# Tuning a minibinder against ClpS

The target is the ATP-dependent Clp protease adapter protein ClpS from Leptolyngbyaceae.

Target sequence: MPTSVGTIEKTITSTVREIAPRYRVLLHNDDFNGMEYVVECLVQTVPALTVPQAIDIMMQAHNSGTGLVIICELEHAEFYCESLCSKGLTSTIEPDD

Starting binder: SLRRRIRRFRSEMFEELFELYEDFAEEMRRASPEEREELIEEFREQFERLARRYMRRFRRRFGGRNSRRMFEFMDQIHEGFIEMARAL

Folding the sequences together gives this model.
Amino acid sequence: MPTSVGTIEKTITSTVREIAPRYRVLLHNDDFNGMEYVVECLVQTVPALTVPQAIDIMMQAHNSGTGLVIICELEHAEFYCESLCSKGLTSTIEPDD
Amino acid sequence: SLRRRIRRFRSEMFEELFELYEDFAEEMRRASPEEREELIEEFREQFERLARRYMRRFRRRFGGRNSRRMFEFMDQIHEGFIEMARAL
Repeated sequence: MPTSVGTIEKTITSTVREIAPRYRVLLHNDDFNGMEYVVECLVQTVPALTVPQAIDIMMQAHNSGTGLVIICELEHAEFYCESLCSKGLTSTIEPDD
Repeated sequence: SLRRRIRRFRSEMFEELFELYEDFAEEMRRASPEEREELIEEFREQFERLARRYMRRFRRRFGGRNSRRMFEFMDQIHEGFIEMARAL
């Protein structure tokens, strides 16, 4: 049984996650963009998101002012935030504490 | 252009489906645990009825050429709204 191989892979993954700081990518509500456009922007920008997840994020922003897009390392968070802003949306990042 | 007209159609459709969801969500906030399953099923039926109306209108206005992509979009938003409905 290749149990030792699976254990090594899990250990490496856990170690990388522990040392990489995490950032929240946020979407803020705005009155200028239609809901369908917001959903489209999210799925085009963030490959990990499905349409149902993008709808939920858009709804969070609509209902409470801010929706959580994704939690990831800084470099990806900056890329997603900049890309969303370039599409006319309002996005920021912050440390995930 | 044709692309702009289709996007406007999708936006109008999404807004109406979203309004249906918001009305349902308000009802769910007031619902007893016993009422929730019935409300979810009523929402599903209303959503599907409205979606069918929009799909018929789409075919009439834009023909069958783009119906596959439109159907795929409808299927995805249906899944999304039902997931959100059940999470309330």

All structures here are computer models, and the binding outcomes are predicted from them rather than measured.

## Along the binder's helices

The first mutant is S11A, and it is predicted to bind more strongly than the starting design. Position 11 lies on the binder's helix 1 and only grazes the target's E36, whether it holds serine or alanine, so contacts don't explain the gain. Alanine favors helices more than serine does and may steady this stretch. S11A is carried forward.

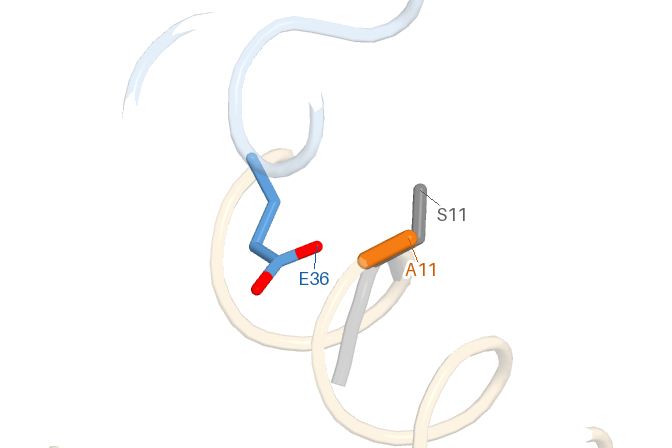
S11A beside the target's E36, with the old side chain in gray, the new one in orange and target residues in blue. Only one of the repeated predictions is pictured each time, with dashes for its possible hydrogen bonds; some don't hold up in repeat predictions, and the text doesn't count them.

Summed up briefly, the prediction for F14L is much worse than for the best design so far. F14, on helix 1, nestles among the target's M35, E36, V39, I55 and M58, a largely hydrophobic patch. With leucine, the binder has no reliable placement on the target. Leucine is also hydrophobic, but it probably cannot fill the space that the broad, flat ring occupies.

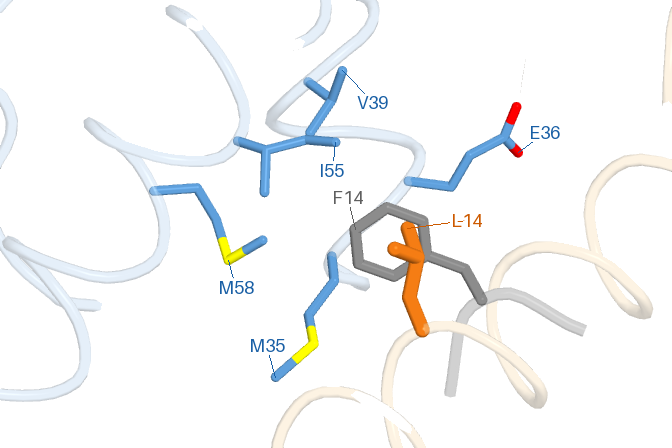
F14L with the target's M35, E36, V39, I55 and M58.

According to the prediction, the mutant combining R7K, G80T and F81I binds far worse than the best design so far. The original contacts are light: R7 on helix 1 brushes the target's E40, while G80 and F81 on helix 3 brush its P52 and I55. Even so, the mutant's position on the target becomes uncertain. Threonine and isoleucine branch close to the backbone and could crowd helix 3, but no single swap can be blamed.

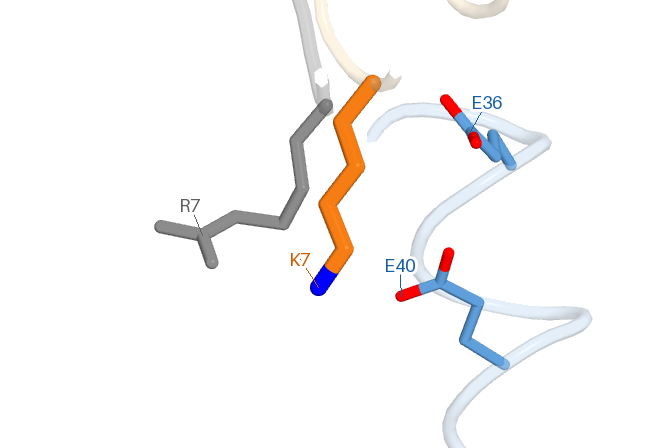
R7K with the target's E36 and E40.

## The rim of the interface

Next comes Q76Y. This binder is expected to bind much more weakly than the best design so far. Q76, on helix 3, rests against the target's V51, and with tyrosine there the model finds no convincing complex. A rigid ring may not fit where the slimmer, flexible glutamine does.

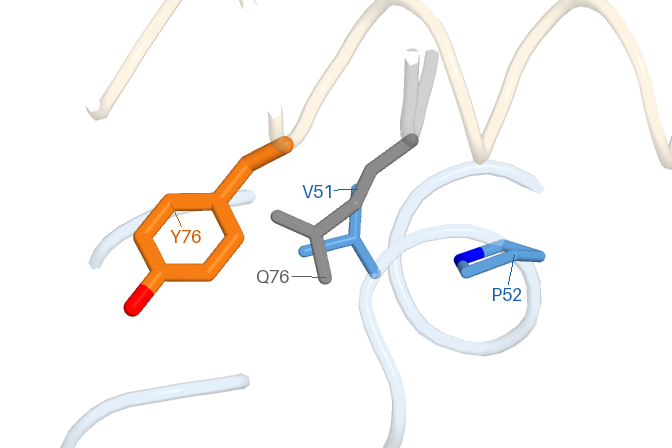
Q76Y with the target's V51 and P52.

For E15I, the short version of the prediction is far worse. E15, on helix 1, makes only glancing contact with the target's M35, yet the mutant has no dependable binding arrangement. Isoleucine might seem a natural partner for methionine, and the small contact at stake doesn't account for so large a drop. This edge position may simply suit a polar side chain.

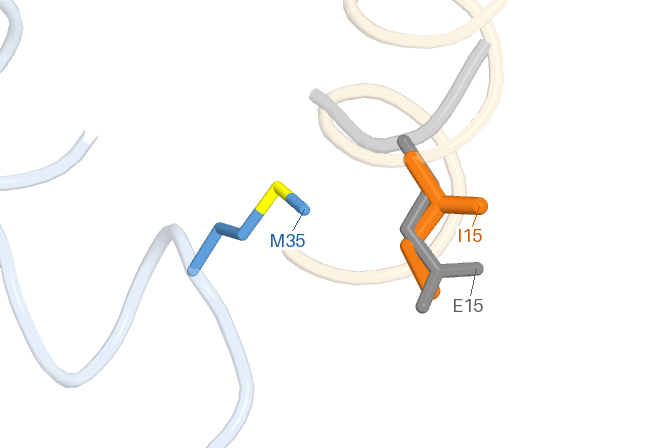
E15I with the target's M35.

By the prediction, the R7F mutant binds the target far less well than the best design so far. R7 only skims the target's E40 in the current model, though the two form a salt bridge in the starting design. With phenylalanine, the binder cannot be placed with confidence. Trading a flexible positive side chain for an uncharged ring plausibly suits this acidic spot poorly.

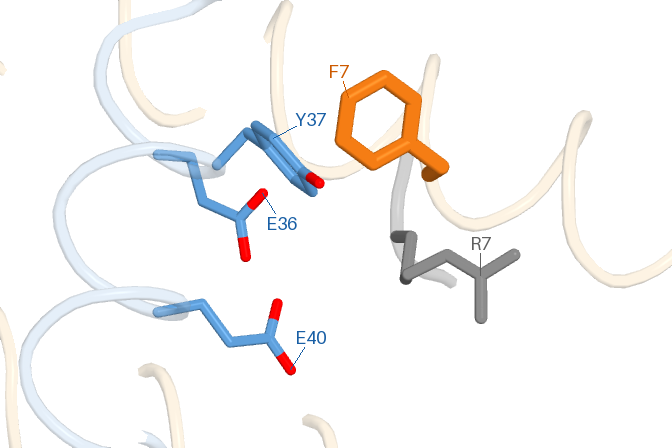
R7F with the target's E36, Y37 and E40.

The following mutant carries I82M. Its predicted binding is about as strong as that of the best design so far. Position 82 is on helix 3, but neither isoleucine nor methionine keeps in contact with the target. Exchanging one hydrophobic residue for another seems to matter little here, and I82 stays.

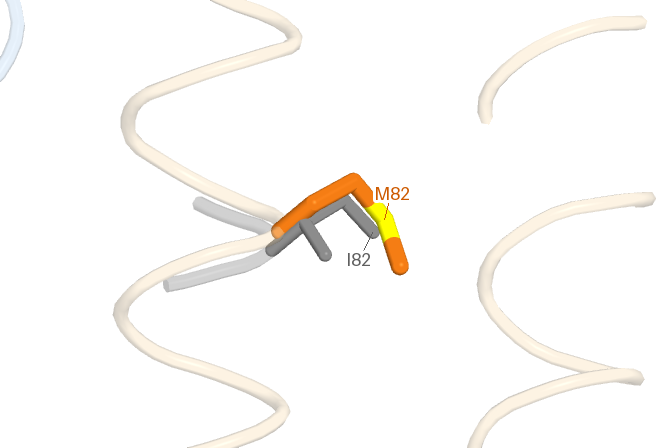
I82M, with no target residue near enough to draw.

Taken together, R10N, E15W and Y21F earn a brief predicted verdict: much worse. All are on helix 1, where R10 leans on the target's E36 and forms a salt bridge with it, E15 grazes M35, and Y21 lies against M59. The mutant has no well-defined place on the target. Asparagine cannot make the salt bridge, and tryptophan is another hydrophobic replacement for E15, but their effects can't be separated from each other or from Y21F.

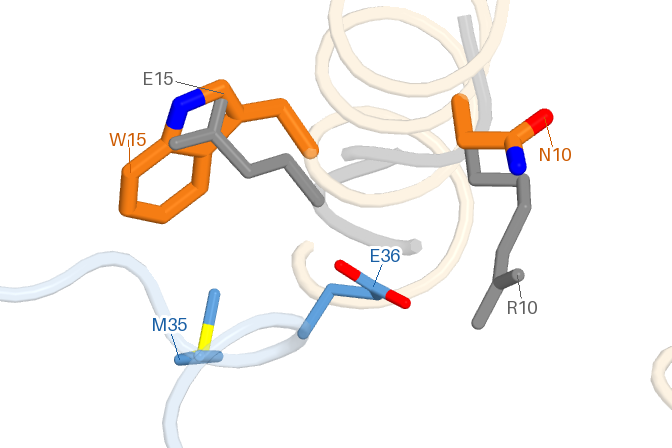
R10N and E15W, overlaid on the earlier design's pose, with the target's M35 and E36.

## Aromatic side chains at the center

According to the prediction, the F73Y mutant binds better than the best design so far. F73, on helix 3, sits against the target's E36. Tyrosine keeps that contact, adds a hydrogen bond to E36 and also reaches the target's V51. The likely lesson is that a ring already beside a carboxylate can profit from a hydroxyl that donates a hydrogen bond to it. F73Y joins S11A in the best design so far.

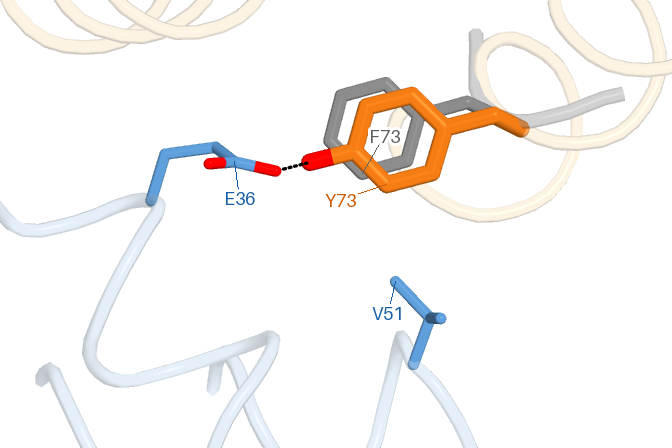
F73Y with the target's E36 and V51.

The next mutant combines F14R, Q76E and I77M. It is predicted to bind far more weakly than the best design so far. Before the swaps, F14 fills the target's hydrophobic patch, Q76 meets its V51 and P52, and I77 on helix 3 presses against its I55. Afterward, no trustworthy complex emerges. A charged arginine in the hydrophobic patch is an obvious suspect, although the other swaps may contribute.

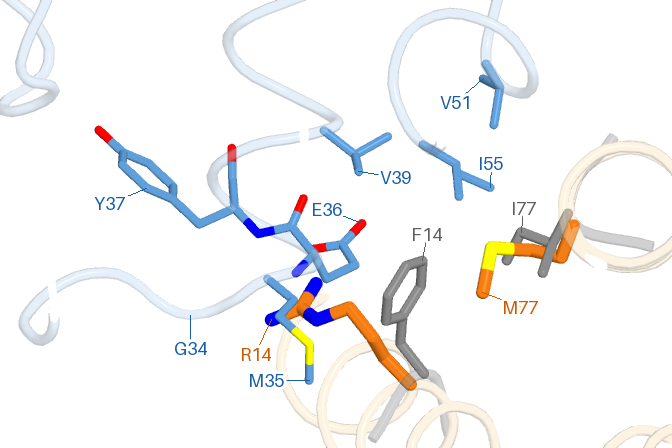
F14R and I77M, overlaid on the earlier design's pose, with the target's G34, M35, E36, Y37, V39, V51 and I55.

In short, the prediction for R10K with F18D and Y73D is far worse. R10 touches the target's E36 and, in this model, forms its salt bridge with E40. F18 on helix 1 covers the target's M35, M59 and H62, and Y73 hydrogen-bonds to E36. The mutant's placement is unresolved. One aspartate puts a charge against methionines and the other puts acid beside acid, so either could hurt. This mutant says little about lysine at position 10.

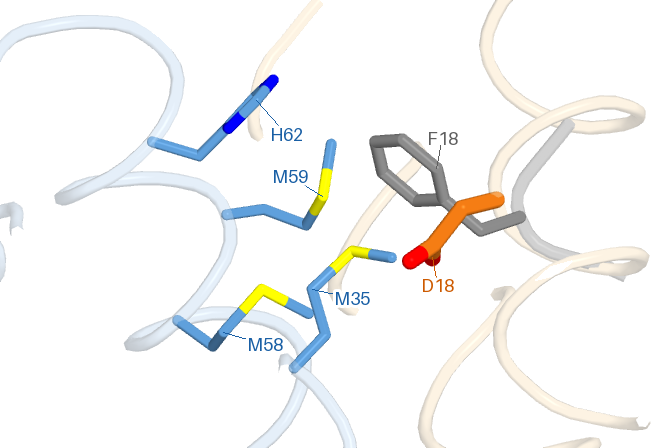
F18D, overlaid on the earlier design's pose, with the target's M35, M58, M59 and H62.

The prediction has the F14Y mutant binding much worse than the best design so far. Tyrosine still contacts the target's M35, E36 and V39, but it loses I55 and M58, and the binder's Y73 loses its hydrogen bond to E36. The hydroxyl that helps beside a carboxylate at position 73 probably finds no room or partner in this hydrophobic patch. Along with F14L, this points to a close fit for phenylalanine.

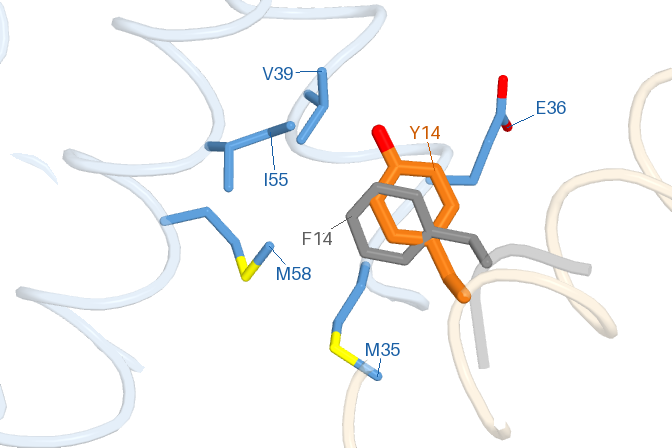
F14Y with the target's M35, E36, V39, I55 and M58.

## Outer surfaces and the hydrophobic patch

Next is E16D. This binder is expected to bind about as strongly as the best design so far. The swap shortens a side chain on helix 1 while keeping its charge, and neither version has a lasting contact with the target. E16 is retained.

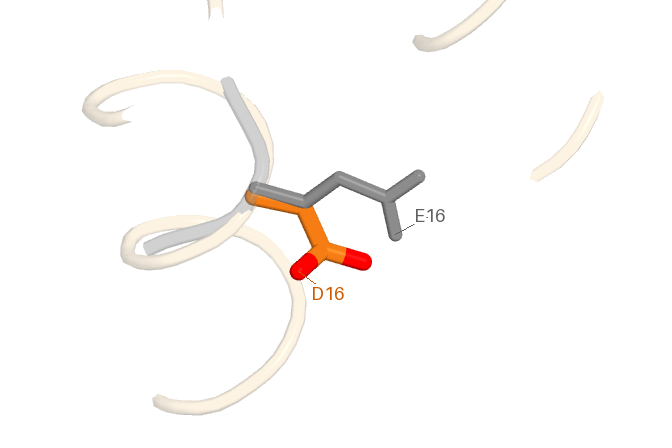
E16D, with no target residue near enough to draw.

Put briefly, the predicted result of F81H is much worse. F81 has only slight contact with the target's I55 in this model, yet with histidine the binder finds no clear seat. The ring may also support the binder's own helices, a job for which smaller, more polar histidine is less suited. That would also fit the earlier mutant containing F81I, but it remains an inference.

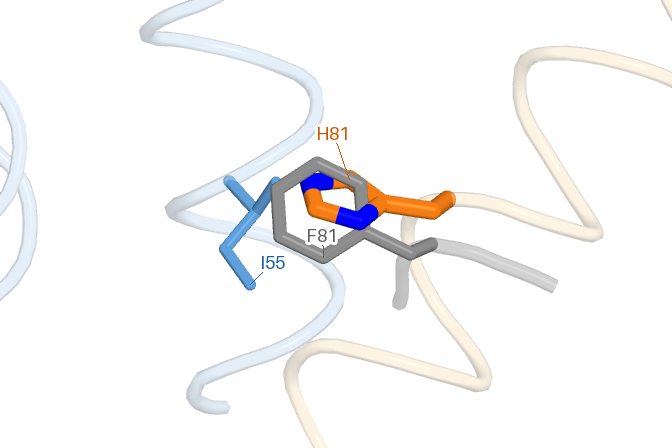
F81H, overlaid on the earlier design's pose, with the target's I55.

According to the prediction, the mutant with R3E, R61E and F71R binds far better than the best design so far. These positions lie on helices 1, 2 and 3, respectively, and none has a persistent target contact before or after. Elsewhere, the binder's F18 loses touch with the target's H62, and its Y21 with M59, so contacts don't explain the gain. The new glutamates might ease repulsion within arginine-rich stretches, and F71R might remove an exposed hydrophobic group. No swap can be credited alone, and all three are carried forward.

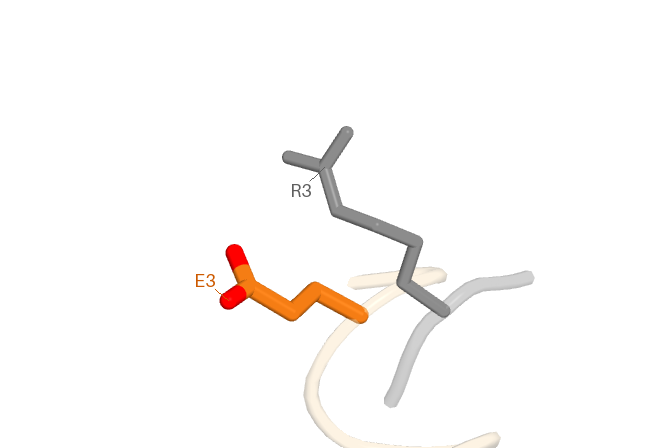
R3E, with no target residue near enough to draw.

Another mutant brings together F14N, I77V and E83K. Its predicted binding is much weaker than that of the best design so far. F14 normally occupies the hydrophobic patch, I77 lies against the target's I55, and E83 on helix 3 grazes its P52. With the swaps, the model cannot settle on a complex. Small, polar asparagine is a poor stand-in for the ring, consistent with the other swaps at position 14, though I77V and E83K may add to the loss.

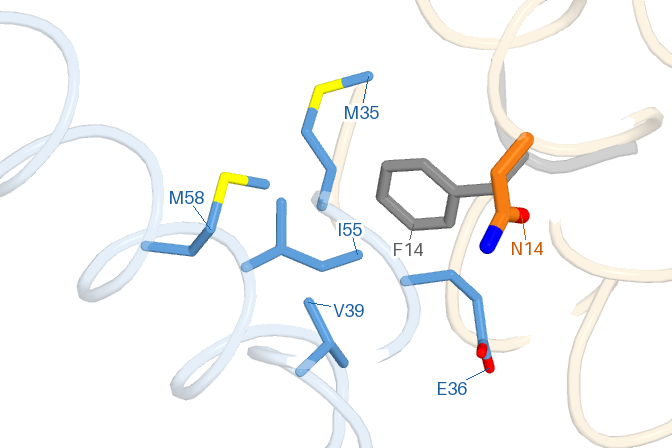
F14N, overlaid on the earlier design's pose, with the target's M35, E36, V39, I55 and M58.

## Around the target's P52, E36 and E40

In a word, the prediction for E79F is worse. Position 79, on helix 3, lies against the target's P52 as either glutamate or phenylalanine. The mutant even gains a salt bridge from the binder's R10 to the target's E40, and a contact from its Q76 to P52. The contacts thus don't explain the decline, though a hydrophobic ring may be too exposed at this edge.

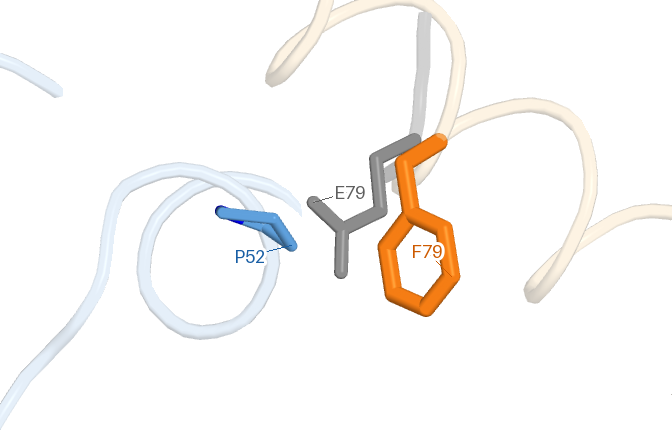
E79F with the target's P52.

By the prediction, the R10D mutant binds far worse than the best design so far. R10 rests on the target's E36 and forms a salt bridge with it, whereas the aspartate mutant has no credible docked position. This swap isolates position 10, and it suggests that losing the bridge and bringing a negative charge near the target's E36 and E40 is costly.

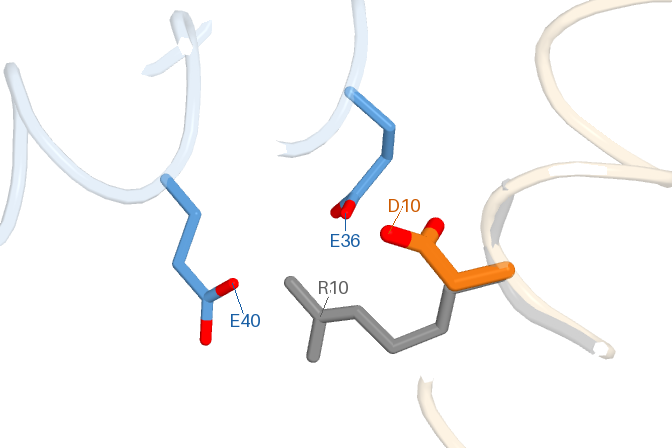
R10D, overlaid on the earlier design's pose, with the target's E36 and E40.

The next mutant carries R7M, I77L and E83S. It is predicted to bind more weakly than the best design so far. The binder's M7 gives up the salt bridge R7 makes with the target's E40, and S83 loses the light touch on P52. L77 only brushes the target's V51 and I55, where I77 sits firmly against I55. Elsewhere, the binder's R10 picks up a salt bridge to E40, F18 regains H62, and Y21 regains M59. These gains apparently don't offset the losses, and the swaps' shares are unknown.

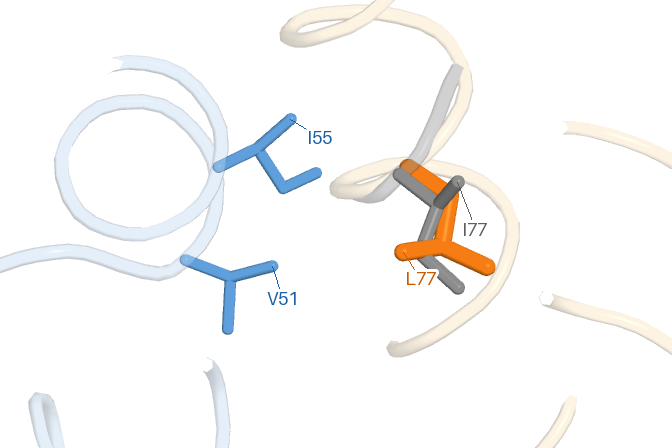
I77L with the target's V51 and I55.

## What ClpS wants from a binder

The best design overall carries R3E, S11A, R61E, F71R and F73Y. It is predicted to bind far better than the starting design, and its interface is modeled with confidence.

Final binder: SLERRIRRFRAEMFEELFELYEDFAEEMRRASPEEREELIEEFREQFERLARRYMRRFRREFGGRNSRRMREYMDQIHEGFIEMARAL

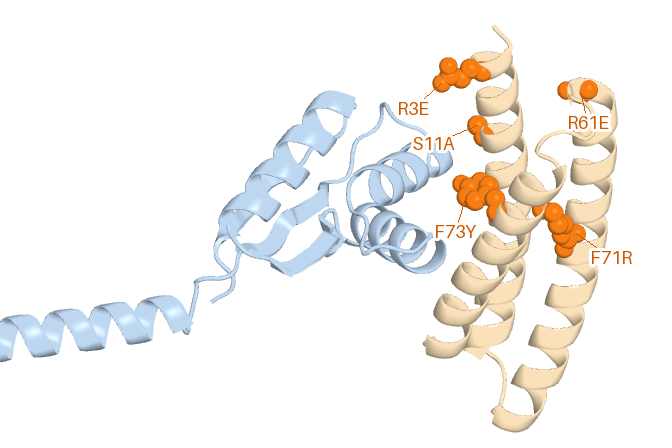
The whole final complex, with the target in pale blue, the binder in pale orange and side chains that differ from the start as orange spheres.

The predictions favor a hydrophobic center built on the binder's F14, set among the target's M35, E36, V39, I55 and M58. Neither leucine nor tyrosine substitutes for it. Around it, the binder's F18 covers M35 and M59, while its I77, F81 and M84 gather on I55, with M84 also reaching M59. F81 is best left alone, whereas the evidence for F18 and I77 comes only from combined swaps, and M84 is untested.

Facing the target's acidic residues, the predictions favor positive charges and a hydrogen-bond donor: the binder's R7 pairs with E40, R10 pairs with E36, and Y73 offers E36 its hydroxyl. At the rim, they favor keeping the binder's polar E15, Q76 and E79, even though these lie by the target's hydrophobic M35, V51 and P52.

The swaps to avoid, on these predictions, are those that resize or add polarity to the central ring, put an acid at position 10 or a ring at position 7, or add hydrophobic bulk at the rim. Positions away from the target still deserve attention, since the large predicted gain comes from a set of swaps with no steady target contact.